# Fitting an antibody to a bacterial phosphatase

The binder covers a largely helical surface of a protein-tyrosine-phosphatase from Edaphobacter modestus, where exposed leucines lie beside a stretch rich in charged side chains.

Target sequence: MLFVCEHGNVKSLMAASYFNQLAQELRLPFRAVSRGIAPDSTTVPPAIIQGLRADGFDVSSFHPSAVTSSDVSASQRVITIGTVLPVDAQLASAQPKIEQWNDVPPASVGYGATRDSLKRHIKELVEQLDKR

Starting antibody Fv: VH: DVQLQESGPSLVKPSQTLSLTCSVTGDSVSNIGASWIRKFPGNRLEYMGYVSRTEATRYNPSLKSRISITRDTSKNQYYLDLNSVTTEDTATYYCANLFLSYWGQGTLVTVSA VL: DIVLTQSPATLSVTPGNSVSLSCRASQSVGVELHWYQQKSHESPRLLIKYASILVSGIPSRFRGRGRGTRFRLSINSVETEDFGMYFCQQSEELLTTFGGGTKLEIK

Predicted structure:
Amino acid sequence: MLFVCEHGNVKSLMAASYFNQLAQELRLPFRAVSRGIAPDSTTVPPAIIQGLRADGFDVSSFHPSAVTSSDVSASQRVITIGTVLPVDAQLASAQPKIEQWNDVPPASVGYGATRDSLKRHIKELVEQLDKR
Amino acid sequence: DVQLQESGPSLVKPSQTLSLTCSVTGDSVSNIGASWIRKFPGNRLEYMGYVSRTEATRYNPSLKSRISITRDTSKNQYYLDLNSVTTEDTATYYCANLFLSYWGQGTLVTVSA
Amino acid sequence: DIVLTQSPATLSVTPGNSVSLSCRASQSVGVELHWYQQKSHESPRLLIKYASILVSGIPSRFRGRGRGTRFRLSINSVETEDFGMYFCQQSEELLTTFGGGTKLEIK
Repeated sequence: MLFVCEHGNVKSLMAASYFNQLAQELRLPFRAVSRGIAPDSTTVPPAIIQGLRADGFDVSSFHPSAVTSSDVSASQRVITIGTVLPVDAQLASAQPKIEQWNDVPPASVGYGATRDSLKRHIKELVEQLDKR
Repeated sequence: DVQLQESGPSLVKPSQTLSLTCSVTGDSVSNIGASWIRKFPGNRLEYMGYVSRTEATRYNPSLKSRISITRDTSKNQYYLDLNSVTTEDTATYYCANLFLSYWGQGTLVTVSA
Repeated sequence: DIVLTQSPATLSVTPGNSVSLSCRASQSVGVELHWYQQKSHESPRLLIKYASILVSGIPSRFRGRGRGTRFRLSINSVETEDFGMYFCQQSEELLTTFGGGTKLEIK
């Protein structure tokens, strides 16, 4: 599973964290990674570290990476969060279409609203994987 | 579409094991998980537990020593076993998908001497 | 355990009037709260998911709102087919819990 947002250290990192927790709890054979279109920092913002720590995640050592065509081609599913993949990365997808989550509030508006939106999307995604 | 249907005895004696089957059509149990829920007389719902597509289980703590949820991929079925039943286990039992978006029809089980 | 408290236990209403049902959680569930209808001799039916998202095929007279610990289900202009039991359910924890229910009955 590949989650991609603009910078790779906020929404996509939160999504990957919640996905991996749920997959581990249910012992599902899926794992997620976070990437950015254009990372603008080498670290996670402190507010995101603190918010995810309250949910039991330690992301203090995470360093965002730009998405590559290899990331896309190696992933069973690719989800973009408030962004669009470059054309060459879109062509590398094994899926005929890439899922887009364009309704997730920015964390600058409120961490809680972003968290709630992403957790809903993650639950729906895992339910889709269960139905096939 | 996926469909779920419960089956099993309608009457069980106290101290026996209640055993129910959930038959699945429209998908394989190897690809989906399931939940068991019961409704008591008086309309209270209780979540009993789940089994995931990889056989991870979690049970309601109030039932954990008495409950087992399993599956058989060759028969495409889920199972509920509840040991040492009492009259307080009289309920309508439902199977549902893991996230409770669709449910079976339910089966009434009466525990009576 | 997250305890869900529904109120009132019973609502008597004349068809055509509007009603509002309450569900309160003992701790925050974010938007992980769902509403079910159960009519006599039927399985529970999901009406509203994630506090406010109307399930496909459910009439638009149903509306959910809330977040955190306080949630409401509204039925605008109750119809005779709406009478029955209503349950809230939280999915913040995988071992989910249900509210005690509200019975909607004809006045």

Binder residues are marked VH or VL, and numbering is sequential along each chain. Initially, VH gathers around target Leu26, Arg27, Glu127 and Asp130, while VL mainly meets the charged residues from target Arg115 to Lys123. All structures and binding outcomes here are computed predictions, not measurements.

## 1. VH Ile32Arg and VL Val31Ile

VH Ile32 rests against target Asp130, and VL Val31 against target Asp116. Do VH Ile32Arg and VL Val31Ile together compromise binding?

No, they strengthen predicted binding, and both are kept. VH Arg32 still touches target Asp130 and adds a backbone-to-backbone hydrogen bond with it. VL Ile31 stays against target Asp116, while VH Arg53 loses contact with target Phe30. The new bond may help, but neither mutation can be credited alone.

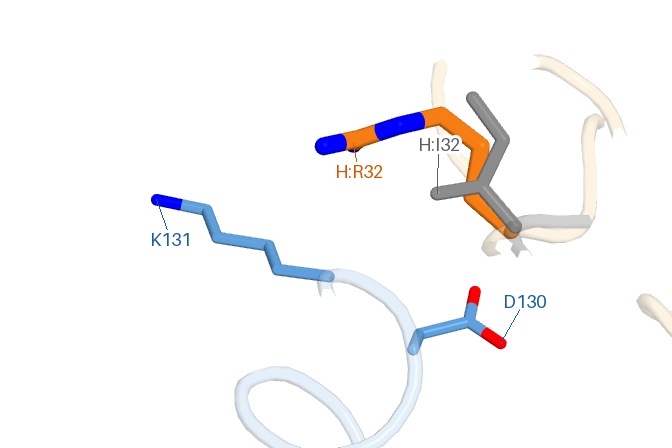
VH Ile32Arg near target Asp130 and Lys131, with the old side chain gray, the new one orange and target residues blue. Throughout, dashed lines are the polar contacts of just the one model drawn; some don't hold up in repeat predictions, and the text doesn't count them.

## 2. VH Ala56Leu and VL Tyr50Leu

VH Ala56 lies against target Leu26 and Arg27, and VL Tyr50 against target Arg120. Does the antibody bind better with leucine at both positions?

No, it is predicted to bind far worse, and the pair is dropped. No reliable bound arrangement emerges. Crowding in VH or loss of the aromatic ring in VL could be responsible.

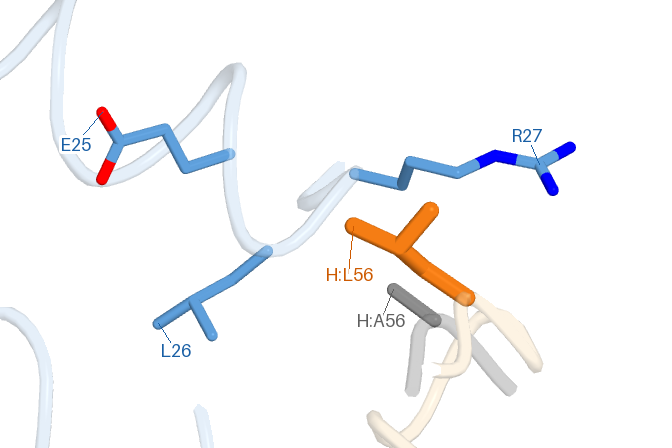
VH Ala56Leu with target Glu25, Leu26 and Arg27.

## 3. VH Ala56Pro

This design changes only the alanine touching target Leu26 and Arg27. Is VH Ala56Pro better than, worse than or the same as the best design so far?

Far worse in the prediction, so alanine stays. The complex cannot be modelled with confidence. Proline restricts the backbone and removes its amide hydrogen, which may distort CDR-H2.

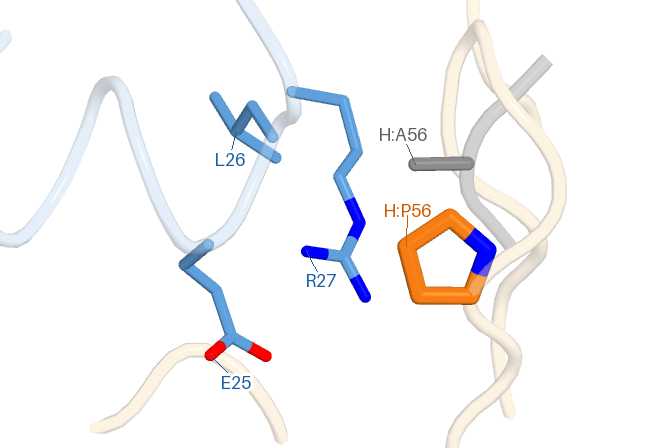
VH Ala56Pro with target Glu25, Leu26 and Arg27.

## 4. VH Thr54Gly

In CDR-H2, VH Thr54 hydrogen-bonds to the backbone of target Leu26 and Arg27 and leans on the latter. True or false: VH Thr54Gly binds about as well as the best design so far?

False; it is predicted to bind better and is carried forward. Glycine only grazes those two residues, so the contacts do not explain the gain. Perhaps the loop settles more easily without a branched side chain.

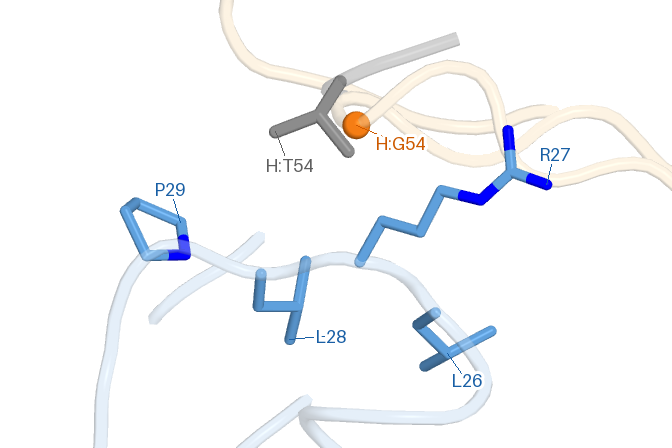
VH Thr54Gly with target Leu26, Arg27, Leu28 and Pro29.

## 5. VL Tyr50Ser

VL Tyr50, in CDR-L2, lies against target Arg120. In which direction does VL Tyr50Ser push binding?

Downward, by prediction, and tyrosine is retained. Serine still touches target Arg120, but probably offers that long side chain less surface than an aromatic ring does.

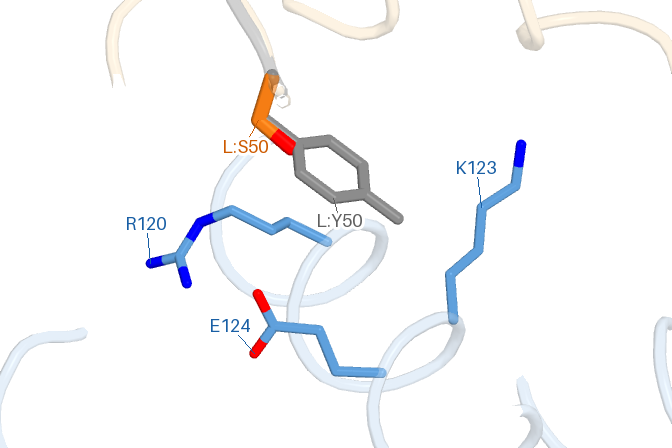
VL Tyr50Ser with target Arg120, Lys123 and Glu124.

## 6. VH Arg53Met

VH Arg53, in CDR-H2, contacts target Leu28 and hydrogen-bonds to the backbone of target Leu129. Is VH Arg53Met likely to harm binding?

Yes, computed binding weakens, so arginine stays. Methionine preserves the contact with target Leu28 but loses the hydrogen bond, and the bond from the VH Gly33 backbone to target Asp130 also disappears. Arginine's polar tip seems to supply an anchor that a nonpolar chain cannot.

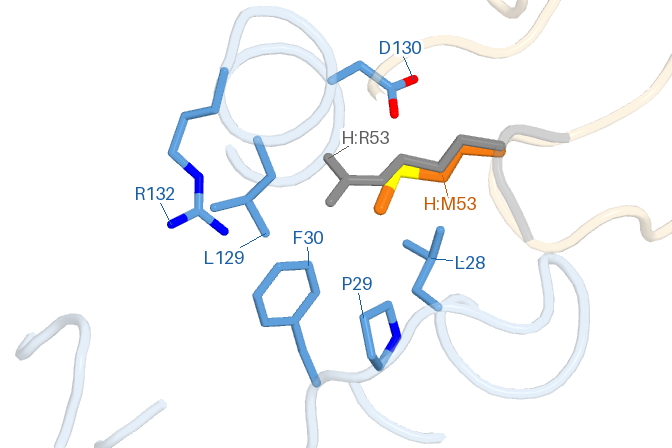
VH Arg53Met with target residues including Leu28, Leu129 and Asp130.

## 7. VL Ser91Gly

VL Ser91, in CDR-L3, hydrogen-bonds to target Lys123 through both backbone and side chain. Does VL Ser91Gly compromise binding?

No, predicted binding is about the same, though the mutation is not adopted. The backbone bond survives, and VH Phe99 and VL Tyr50 now touch target Lys123. The hydroxyl appears dispensable, or these contacts make up for it.

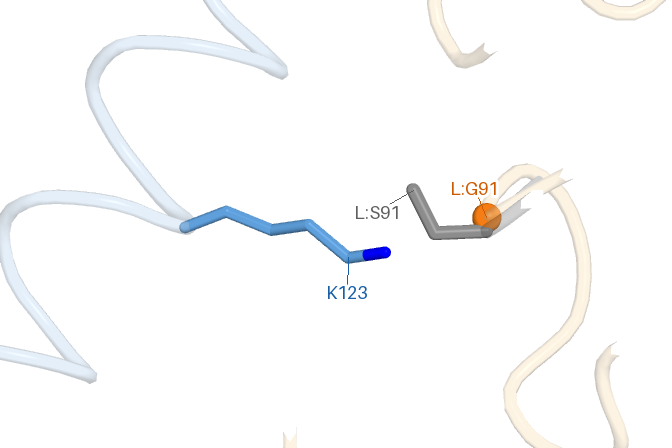
VL Ser91Gly with target Lys123.

## 8. VL Glu32Pro

VL Glu32, in CDR-L1, sits against target Lys123 and forms a salt bridge with it. Does the antibody bind better with VL Glu32Pro?

No, modelled binding is worse, and the mutation is discarded. Proline makes no lasting target contact, and VH Arg53 loses touch with target Leu28. Removing the lysine's polar partner is a likely cost, possibly compounded by a change in loop shape.

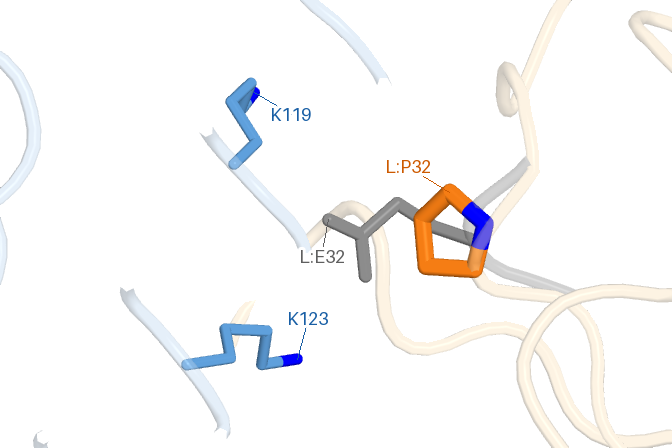
VL Glu32Pro with target Lys119 and Lys123.

## 9. VH Gly54Ile

VH Gly54 only brushes target Leu26 and Arg27. Is VH Gly54Ile better than, worse than or the same as the best design so far?

It is predicted to be far worse, so glycine remains. No trustworthy bound structure is available. With glycine ahead of threonine and isoleucine far behind glycine, this part of the loop appears to disfavor branched bulk.

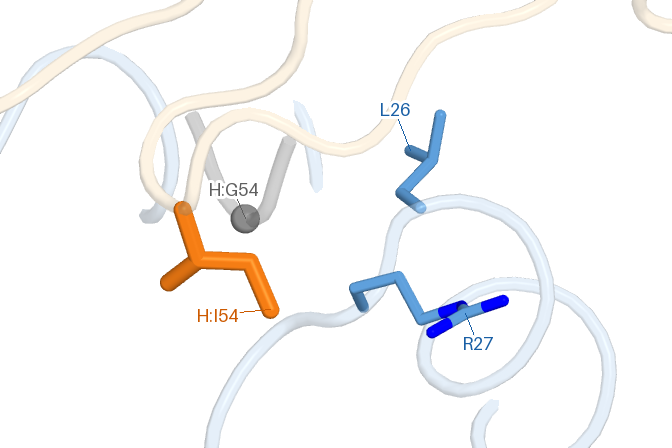
VH Gly54Ile with target Leu26 and Arg27.

## 10. VH Ser101Lys and VL Lys49Thr

VH Ser101, in CDR-H3, hydrogen-bonds to target Glu127, and framework residue VL Lys49 forms a salt bridge with target Glu124. True or false: VH Ser101Lys with VL Lys49Thr leaves binding about equal?

False; predicted binding is worse, and neither is kept. VH Lys101 scarcely reaches target Glu127 despite their opposite charges, VL Thr49 has no stable target contact, and VL Ser91 loses its side-chain bond to target Lys123. The lost polar contacts probably matter, though each mutation's share is unknown.

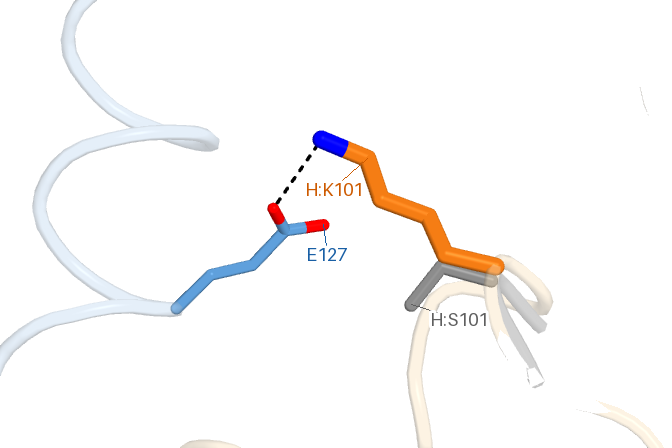
VH Ser101Lys with target Glu127.

## 11. VH Ala56Phe and VL Tyr50Leu

VH Ala56 contacts target Leu26 and Arg27, while VL Tyr50 meets target Arg120. In which direction do VH Ala56Phe and VL Tyr50Leu push binding?

Steeply downward in the prediction, and both are set aside. The binding arrangement is uncertain. Every replacement of VH Ala56 so far has fared badly, suggesting a tight space, although only proline was tested without VL Tyr50Leu.

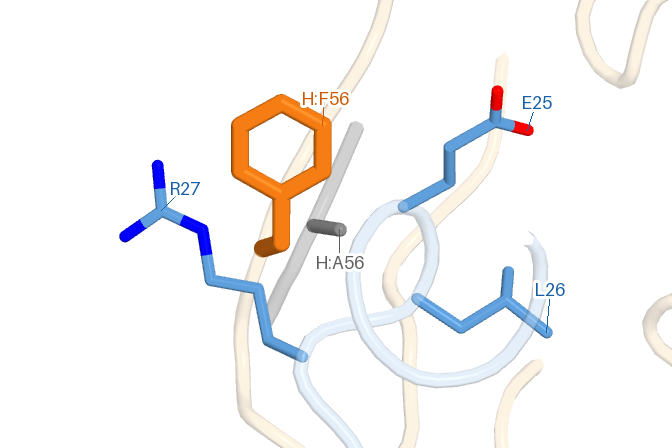
VH Ala56Phe with target Glu25, Leu26 and Arg27.

## 12. VH Leu98Arg

VH Leu98, in CDR-H3, makes a hydrophobic contact with target Leu26. Is VH Leu98Arg likely to be harmful?

Yes, predicted binding is far worse, so leucine stays. Arginine still touches target Leu26, VH Phe99 gains contact with target Asp130, and VL Ser91 loses its side-chain bond to target Lys123. The likely penalty comes from pulling a charged group out of water and placing it against a nonpolar surface.

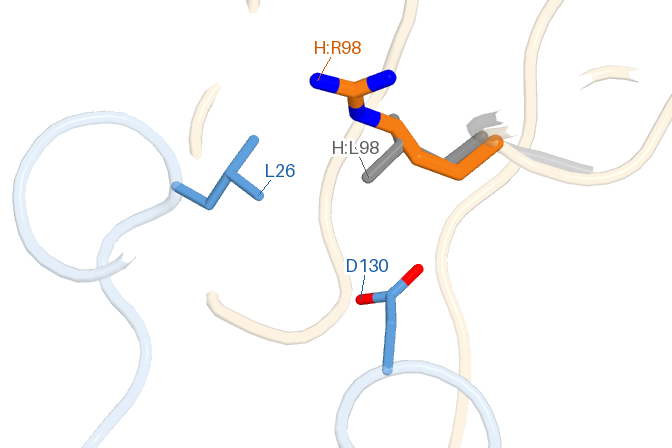
VH Leu98Arg with target Leu26 and Asp130.

## 13. VH Ser52Tyr and VL Gly30Phe

VH Ser52 touches target Leu26 and hydrogen-bonds to its backbone, while VL Gly30 skims target Asp116. Do VH Ser52Tyr and VL Gly30Phe compromise binding?

Yes, the predicted loss is large, and both are rejected. VH Tyr52 contacts target Leu26, Leu28 and Asp130, trading serine's hydrogen bond for one to that aspartate. VL Phe30 meets target Arg115.

Their neighbors change partners too. VH Arg53 gains target Pro29, and the VH Gly54 backbone bonds to target Arg27. However, VH Arg32 leaves target Lys131, and VH Gly33 and VH Arg53 lose their bonds to target Asp130 and Leu129, respectively. Added bulk may displace better interactions than it creates, though neither mutation is isolated.

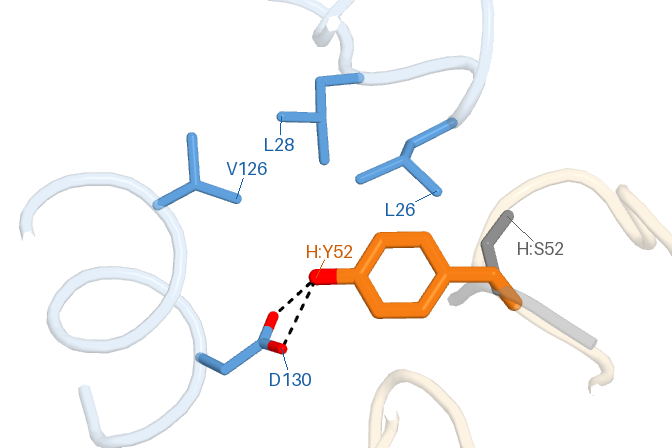
VH Ser52Tyr with target Leu26, Leu28, Val126 and Asp130.

## 14. VH Ser30Asp and VL Glu32Gln

VH Ser30, in CDR-H1, has no consistent target contact, while VL Glu32 forms a salt bridge with target Lys123. Does the antibody bind better with VH Ser30Asp and VL Glu32Gln?

Yes, predicted binding improves, and both are kept. VH Asp30 also lacks a steady partner, and VL Gln32 hydrogen-bonds to target Lys123. That lysine gains contacts with VH Phe99 and VL Tyr50 but loses its bond to the VL Ser91 side chain. VL Leu94 picks up target Leu26.

Glutamine, unlike proline, preserves a polar partner for the lysine, so the salt bridge seems unnecessary. The aspartate might contribute through longer-range attraction, and the two effects cannot be separated.

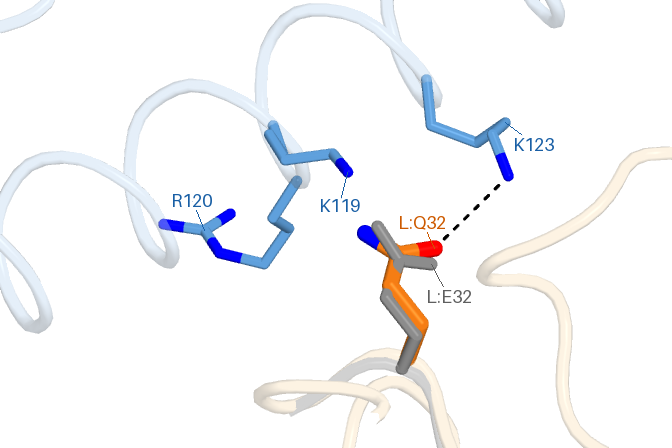
VL Glu32Gln with target Lys119, Arg120 and Lys123.

## 15. VH Ser28Glu

VH Ser28, in CDR-H1, makes no sustained contact with the target. Is VH Ser28Glu better than, worse than or the same as the best design so far?

About the same by prediction, so serine is retained. Glutamate finds no regular partner either, which probably explains the indifference.

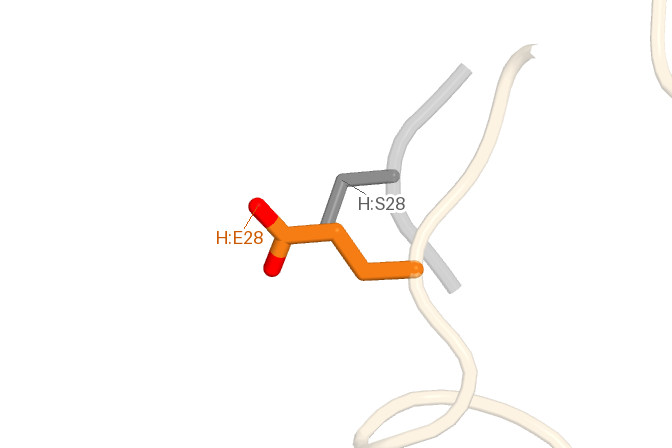
VH Ser28Glu, with no target residue close enough to draw.

## What this target wants

Design 14 is the best overall, with a confidently modelled interface and far better predicted binding than the start. It carries VH Ser30Asp, Ile32Arg and Thr54Gly, plus VL Val31Ile and Glu32Gln.

Final sequence: VH: DVQLQESGPSLVKPSQTLSLTCSVTGDSVDNRGASWIRKFPGNRLEYMGYVSRGEATRYNPSLKSRISITRDTSKNQYYLDLNSVTTEDTATYYCANLFLSYWGQGTLVTVSA VL: DIVLTQSPATLSVTPGNSVSLSCRASQSVGIQLHWYQQKSHESPRLLIKYASILVSGIPSRFRGRGRGTRFRLSINSVETEDFGMYFCQQSEELLTTFGGGTKLEIK

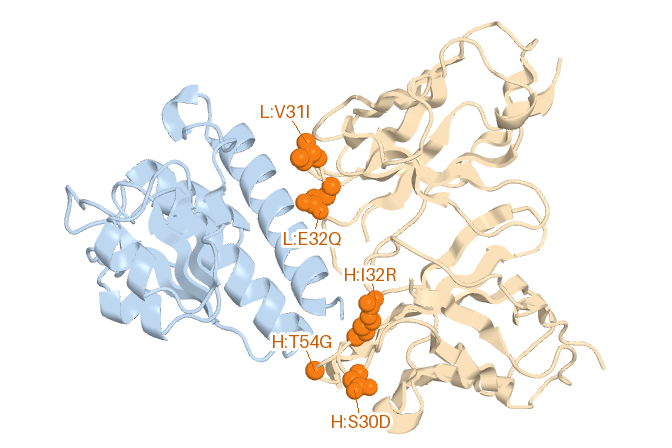
The final complex, with the target pale blue, the binder pale orange and side chains that differ from the start as orange spheres.

Around target Leu26, the predictions favor nonpolar contact from VH Leu98, accompanied by VH Tyr50 and VL Leu94. They also favor a compact CDR-H2, with small residues at VH 52, 54 and 56, and VH Arg53 bonding to the target backbone.

Along the charged stretch, the favored design places aromatic VL Tyr50 against target Arg120, and aromatic VH Phe99 and a hydrogen-bonding side chain at VL 32 against target Lys123. VH Ser101 bonds to target Glu127. VL Arg67 pairs with target Asp116, and VL Glu92 with target Arg115 and Lys119, although these salt bridges are untested by mutation.

The predictions argue against bulk at the small CDR-H2 positions, proline at VH 56 or VL 32, arginine at VH 98, and removing the polar tip of VH Arg53 or the ring of VL Tyr50.